# Shaping a nanobody against a Streptomyces DUF3291 protein

The target, a DUF3291 domain-containing protein from Streptomyces: MRQTIVRSPWQPGPRTGTSDGPALVSVTDFTADTFRQSWSVALAGLRLRRTWPVTPGAIGLWLWADPMRRRSGSVSVWTDEERLGEFIGRSDHVQIMRAHRGRGLLRSTAWESERFDMAGAWAHAHRFITEEHS

The starting nanobody: ELQLVESGGGLVQAGGSLTVSCAASGFTFSNYHMGWSRQAPGKERELVAGIAYAGFTLYADTVKGRFTISRDNAKNTLYLQMNSLKPEDTAMYYCARLLSFSRNGLENAYWGQGTQVTVSG

The site spans helices and strands. The nanobody's CDR1 loop meets helical target residues Glu81 and Gly85 and reaches Ser108 on a strand. CDR2 covers a largely hydrophobic patch around target Met97, while CDR3 runs along the target strand from Leu106 to Ala110.

Every structure and outcome here comes from prediction, and none has been measured. Residues are numbered sequentially along each chain, without an antibody numbering scheme. Each trial modifies the working design, the best one so far.

## 1. Gly55→His

Q: What does Gly55→His do in CDR2?

A: It ranks worse and is set aside. Histidine rests against target Arg101, a loop residue that glycine only grazes, and binder Arg97 gains a salt bridge to target Glu81. However, binder Ala54 loses its backbone hydrogen bond to that same Arg101, which may outweigh the gains.

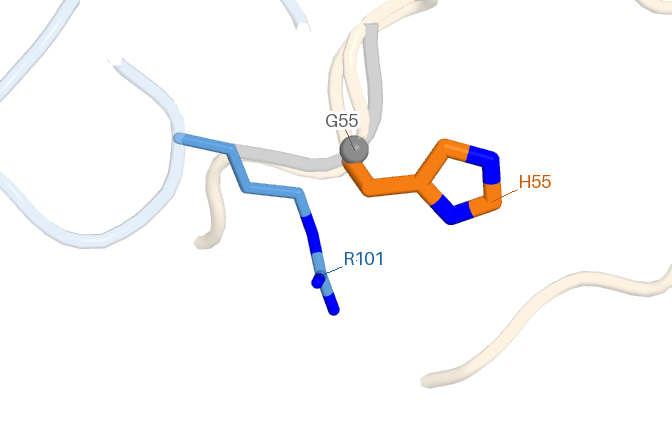
Gly55→His beside target Arg101, with the old side chain gray, the new one orange and target residues blue. In every panel, a dashed line is a polar contact in that particular model; the text goes by what most predictions agree on, which may be fewer bonds.

## 2. Ser100→Thr

Q: How does Ser100→Thr fare in CDR3?

A: Predicted affinity rises, and Thr100 joins the working design. Both residues hydrogen-bond to target Thr109 and lie against it, so the contacts do not explain the gain. Threonine keeps the hydroxyl, and its branched shape may favor an extended backbone beside the strand.

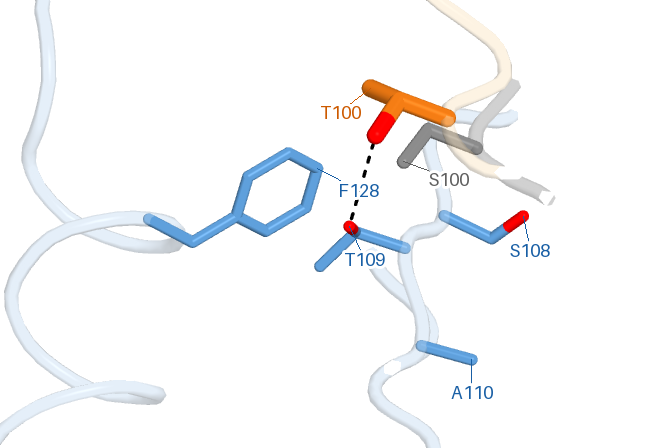
Ser100→Thr near target Ser108, Thr109 and Ala110.

## 3. Thr100→Leu

Q: What about Thr100→Leu at the same position?

A: It ranks far worse, so threonine stays. The variant cannot be placed reliably on the target. Leucine is bulkier and has no hydroxyl to offer target Thr109, suggesting that this spot suits a small polar residue.

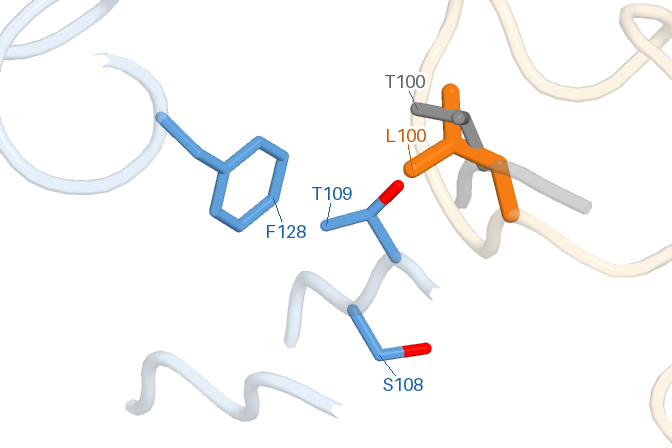
Thr100→Leu near target Ser108, Thr109 and Phe128.

## 4. Ser102→Asp

Q: What follows from Ser102→Asp, further along CDR3?

A: The substitution is predicted to stabilize the complex and is kept. Serine hardly reaches target Arg107, whereas aspartate settles against it and forms a salt bridge. Pairing opposite charges is the likely benefit.

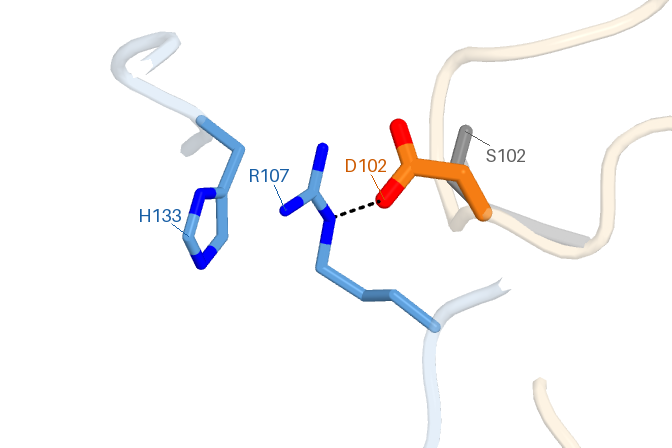
Ser102→Asp with target Arg107 and His133.

## 5. Asn31→Gly/Tyr53→Leu/Gly55→Arg

Q: How do CDR1 and CDR2 respond to Asn31→Gly/Tyr53→Leu/Gly55→Arg?

A: Predicted affinity falls sharply, and the set is dropped. No dependable binding arrangement emerges. In the working design, Asn31 touches target Gly85, and Tyr53 lies against target Ile88 and His93. Shrinking both could loosen the fit, while the new arginine could repel target Arg101, but these effects cannot be separated.

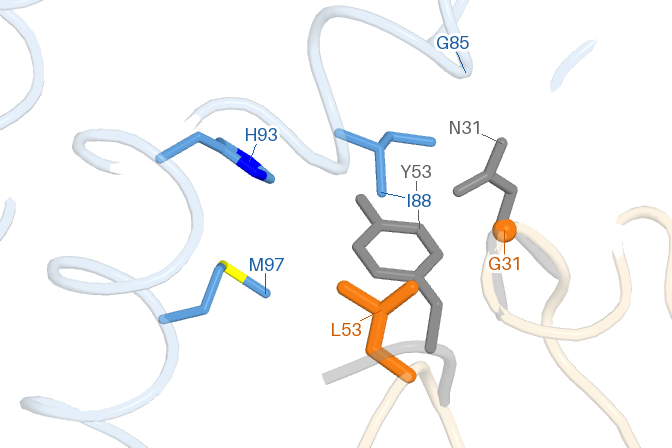
Tyr53→Leu and Asn31→Gly, overlaid on the earlier pose, with target Gly85, Ile88, His93 and Met97.

## 6. Phe56→Pro

Q: What happens with Phe56→Pro in CDR2?

A: It is predicted to destabilize the complex greatly and is discarded. Phenylalanine nestles among target Phe30, Met97, His100, Arg101 and Leu106, while the variant's placement is uncertain. Proline probably leaves that pocket underfilled and may also distort the loop.

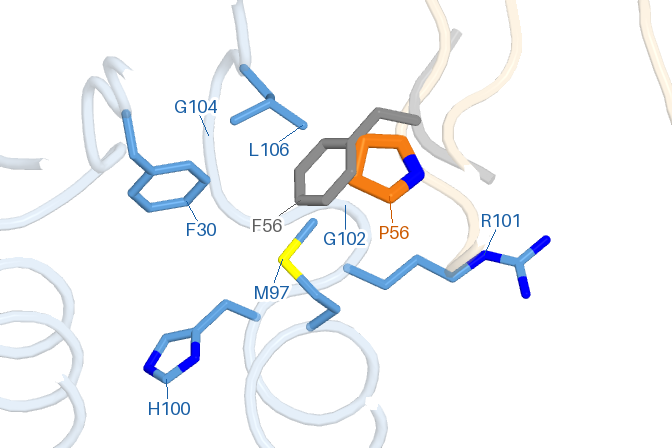
Phe56→Pro among target Phe30, Met97, His100, Arg101 and Leu106.

## 7. Asn31→Tyr/His33→Asn/Arg103→Leu

Q: Where does Asn31→Tyr/His33→Asn/Arg103→Leu, spanning CDR1 and CDR3, rank?

A: It ranks worse and is not kept. Binder Tyr31 reaches target Glu86 as well as Gly85, but Asn33 lacks histidine's hydrogen bond to target Ser108. Binder position 103 gives up a faint contact with target Ser134, and Asp102 lies less snugly against target Arg107. No single substitution can be blamed.

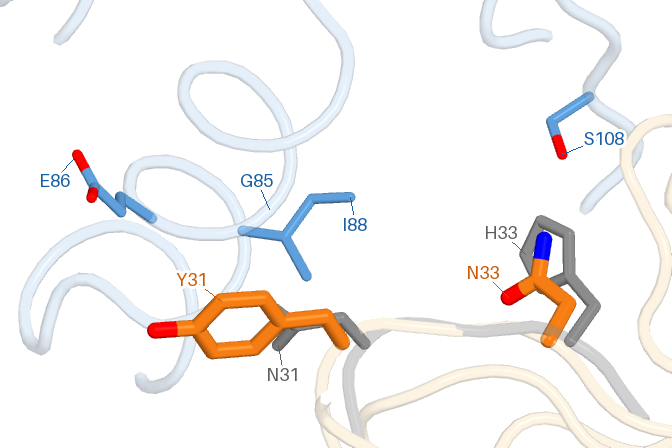
Asn31→Tyr and His33→Asn with target Gly85, Glu86, Ile88 and Ser108.

## 8. Phe56→Leu

Q: How does Phe56→Leu compare in CDR2?

A: Predicted affinity drops steeply, and Phe56 remains. The prediction settles on no clear complex. Leucine is hydrophobic too, so the pocket by target Phe30 and Leu106 seems to need the ring's size or flatness as well.

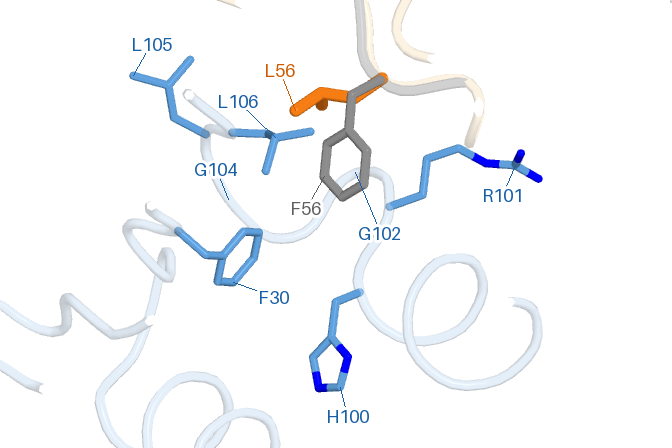
Phe56→Leu, overlaid on the earlier pose, with target Phe30, His100, Arg101 and Leu106.

## 9. Tyr32→Phe/Phe56→Tyr/Phe101→Ile

Q: What comes of Tyr32→Phe/Phe56→Tyr/Phe101→Ile, one substitution in each CDR?

A: The combination ranks far worse and is rejected. Its binding geometry is unresolved, leaving several possible causes. Binder position 32 loses the hydroxyl that likely bonds to target Glu81, position 56 gains one at a largely hydrophobic pocket, and position 101 loses the ring that meets target Leu106.

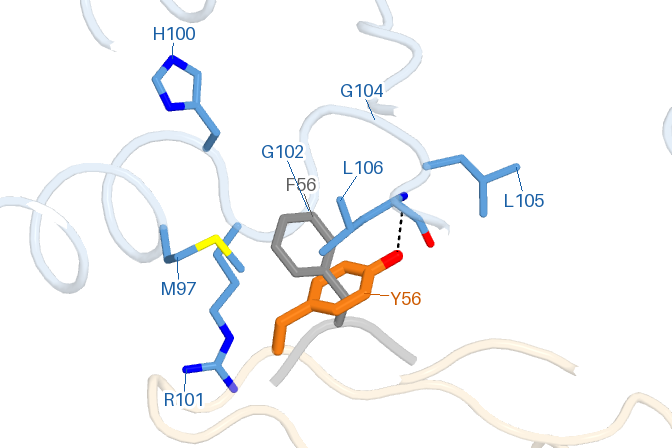
Phe56→Tyr with target Met97, His100, Arg101 and Leu106.

## 10. Ala54→Thr/Leu99→Asn/Thr100→Gln

Q: What does Ala54→Thr/Leu99→Asn/Thr100→Gln do across CDR2 and CDR3?

A: It is predicted to destabilize the complex severely, so the working design stands. The original residues fit against target Met97, Ala110 and Thr109, respectively, but the variant yields no trustworthy model. Larger or more polar side chains may spoil those fits, though their individual effects are unknown.

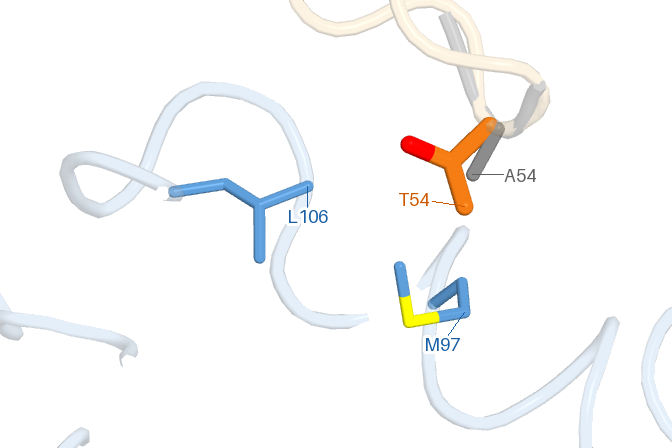
Ala54→Thr, overlaid on the earlier pose, with target Met97 and Leu106.

## 11. Asp102→Arg

Q: What is the effect of Asp102→Arg in CDR3?

A: Predicted affinity falls, and aspartate is retained. Arginine forms a salt bridge with target Glu132 but gives up both the bridge and the packing with target Arg107. The two charge pairs are apparently not interchangeable.

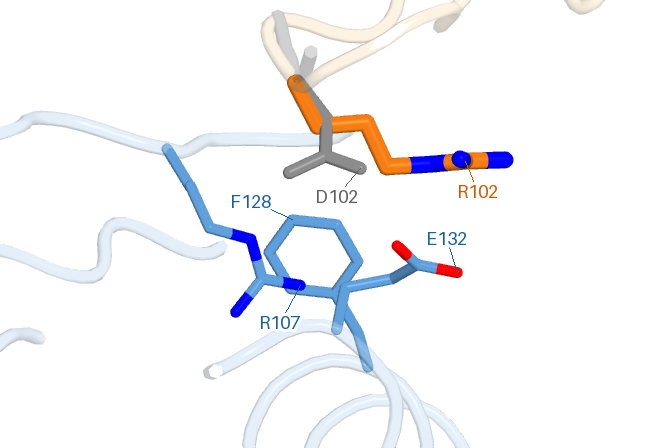
Asp102→Arg with target Arg107, Phe128 and Glu132.

## 12. His33→Phe/Asp102→Gly/Asn108→Gly

Q: How does His33→Phe/Asp102→Gly/Asn108→Gly play out in CDR1 and CDR3?

A: This variant ranks worse and goes no further. Binder Phe33 trades a hydrogen bond to target Ser108 for packing against it and Ile88. Binder position 108 has no lasting target contact either way. Gly102 loses the salt bridge to target Arg107, a plausible cost that this trial does not isolate.

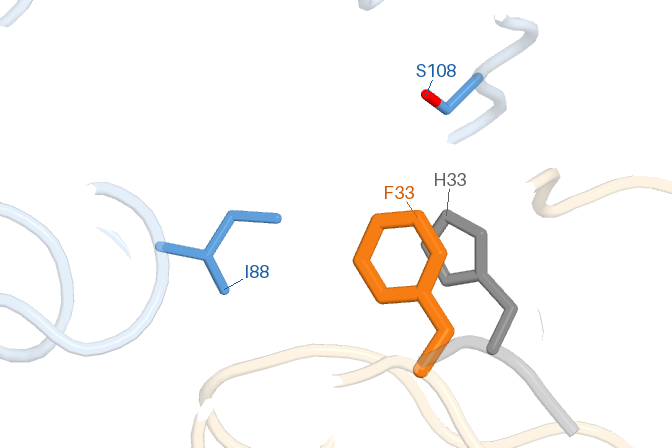
His33→Phe with target Ile88 and Ser108.

## 13. Gly55→Trp/Phe101→Tyr/Leu106→Gly

Q: What happens with Gly55→Trp/Phe101→Tyr/Leu106→Gly in CDR2 and CDR3?

A: Predicted affinity rises sharply, and all three enter the working design. Where glycine only brushes target Arg101, Trp55 spreads across Met97, Arg98 and Arg101. Binder Tyr101 preserves phenylalanine's packing against target Leu106 and its backbone hydrogen bond with Ser108. The binder's own residue 106 makes no consistent contact before or after.

Elsewhere, binder Tyr32, Tyr53 and Leu99 gain contact with target Gly85, Val94 and Glu81, respectively. Tyr53 leaves target His93, and binder Tyr32 and His33 lose their hydrogen bonds to the target. Tryptophan's broad ring is a plausible source of the gain, but the substitutions arrive together.

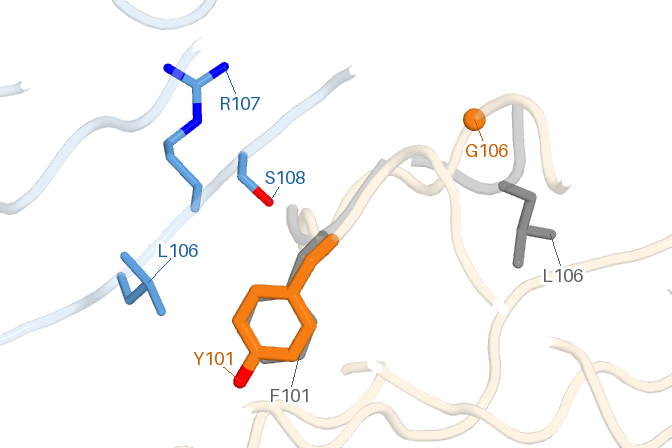
Binder Phe101→Tyr and Leu106→Gly with target Leu106, Arg107 and Ser108.

## 14. Trp55→Tyr

Q: Where does Trp55→Tyr in CDR2 leave the design?

A: It ranks far worse, so tryptophan stays. Tyrosine keeps target Arg101 but loses Met97 and Arg98. Nearby contacts partly revert: binder His33 regains its bond to target Ser108, and Tyr53 shifts from target Val94 back to His93. Like histidine earlier, tyrosine seems too small to span both helix and loop.

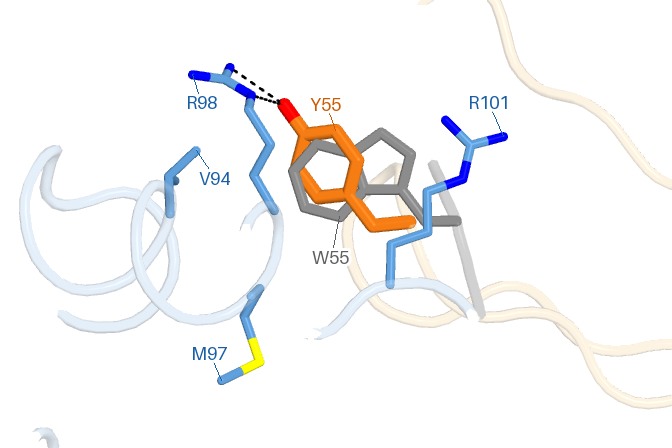
Trp55→Tyr with target Val94, Met97, Arg98 and Arg101.

## 15. Asp102→Gly

Q: What does Asp102→Gly do on its own in CDR3?

A: It is predicted to destabilize the complex greatly and is not adopted. The salt bridge to target Arg107 disappears, as do binder Leu99's backbone hydrogen bond with target Ala110 and Tyr32's contact with target Gly85. Besides removing the charge, glycine may make the loop too flexible.

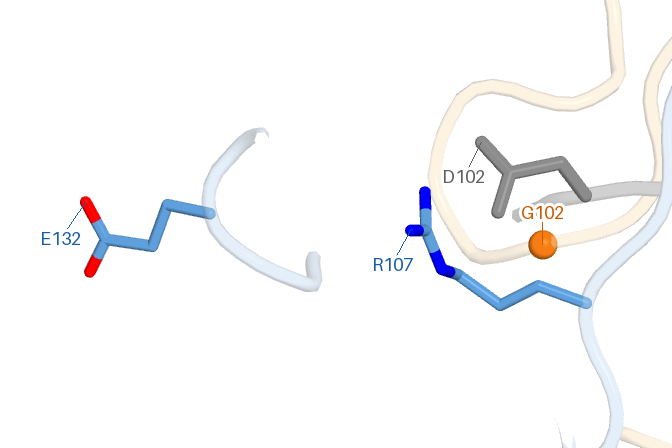
Asp102→Gly with target Arg107 and Glu132.

## 16. Tyr101→Arg

Q: How does Tyr101→Arg fare in CDR3?

A: Predicted affinity falls steeply, and tyrosine is kept. Tyrosine lies against target Leu106 and pairs its backbone with Ser108, whereas the variant finds no convincing position. A flexible, charged chain probably suits this hydrophobic contact poorly, especially near target Arg107.

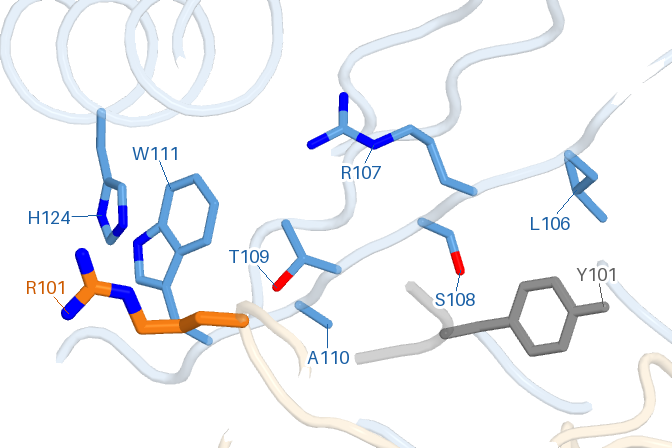
Tyr101→Arg, overlaid on the earlier pose, with target Leu106 through Trp111 and His124.

## What the predictions favor

The best design comes from trial 13. It carries Gly55→Trp/Ser100→Thr/Phe101→Tyr/Ser102→Asp/Leu106→Gly, ranks far better than the start and has a confidently predicted interface.

Its sequence: ELQLVESGGGLVQAGGSLTVSCAASGFTFSNYHMGWSRQAPGKERELVAGIAYAWFTLYADTVKGRFTISRDNAKNTLYLQMNSLKPEDTAMYYCARLLTYDRNGGENAYWGQGTQVTVSG

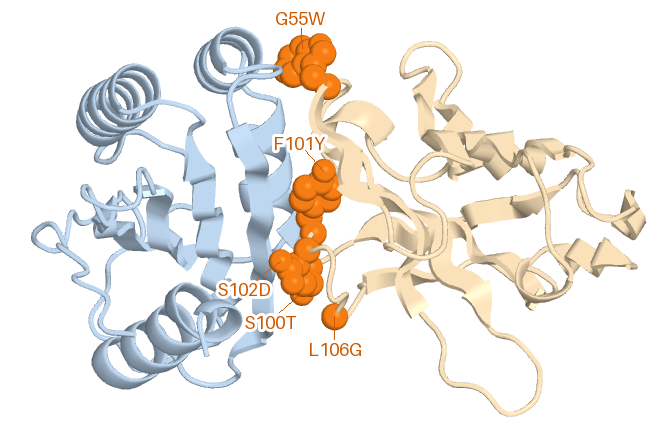
The final complex, with the target pale blue, the binder pale orange and side chains that differ from the start as orange spheres.

Around target Met97, the predictions favor aromatic side chains in CDR2. Tyr53 covers target Ile88 and Val94, Trp55 stretches from the helix to target Arg101, and Phe56 reaches target Phe30 and Leu106. Nearby, binder Asn31 and Tyr32 rest on target Gly85, and binder Arg97 pairs with target Glu81.

Along the strand, they favor backbone hydrogen bonds from binder positions 99 and 101 to target Ala110 and Ser108. The preferred side chains are a small hydroxyl-bearing one at 100, with threonine ahead of serine, an aromatic ring at 101, and aspartate at 102 facing target Arg107.

The binder choices to avoid, by these predictions, are smaller rings at 55, leucine or proline at 56, leucine at 100, arginine at 101, and removal or reversal of the negative charge at 102.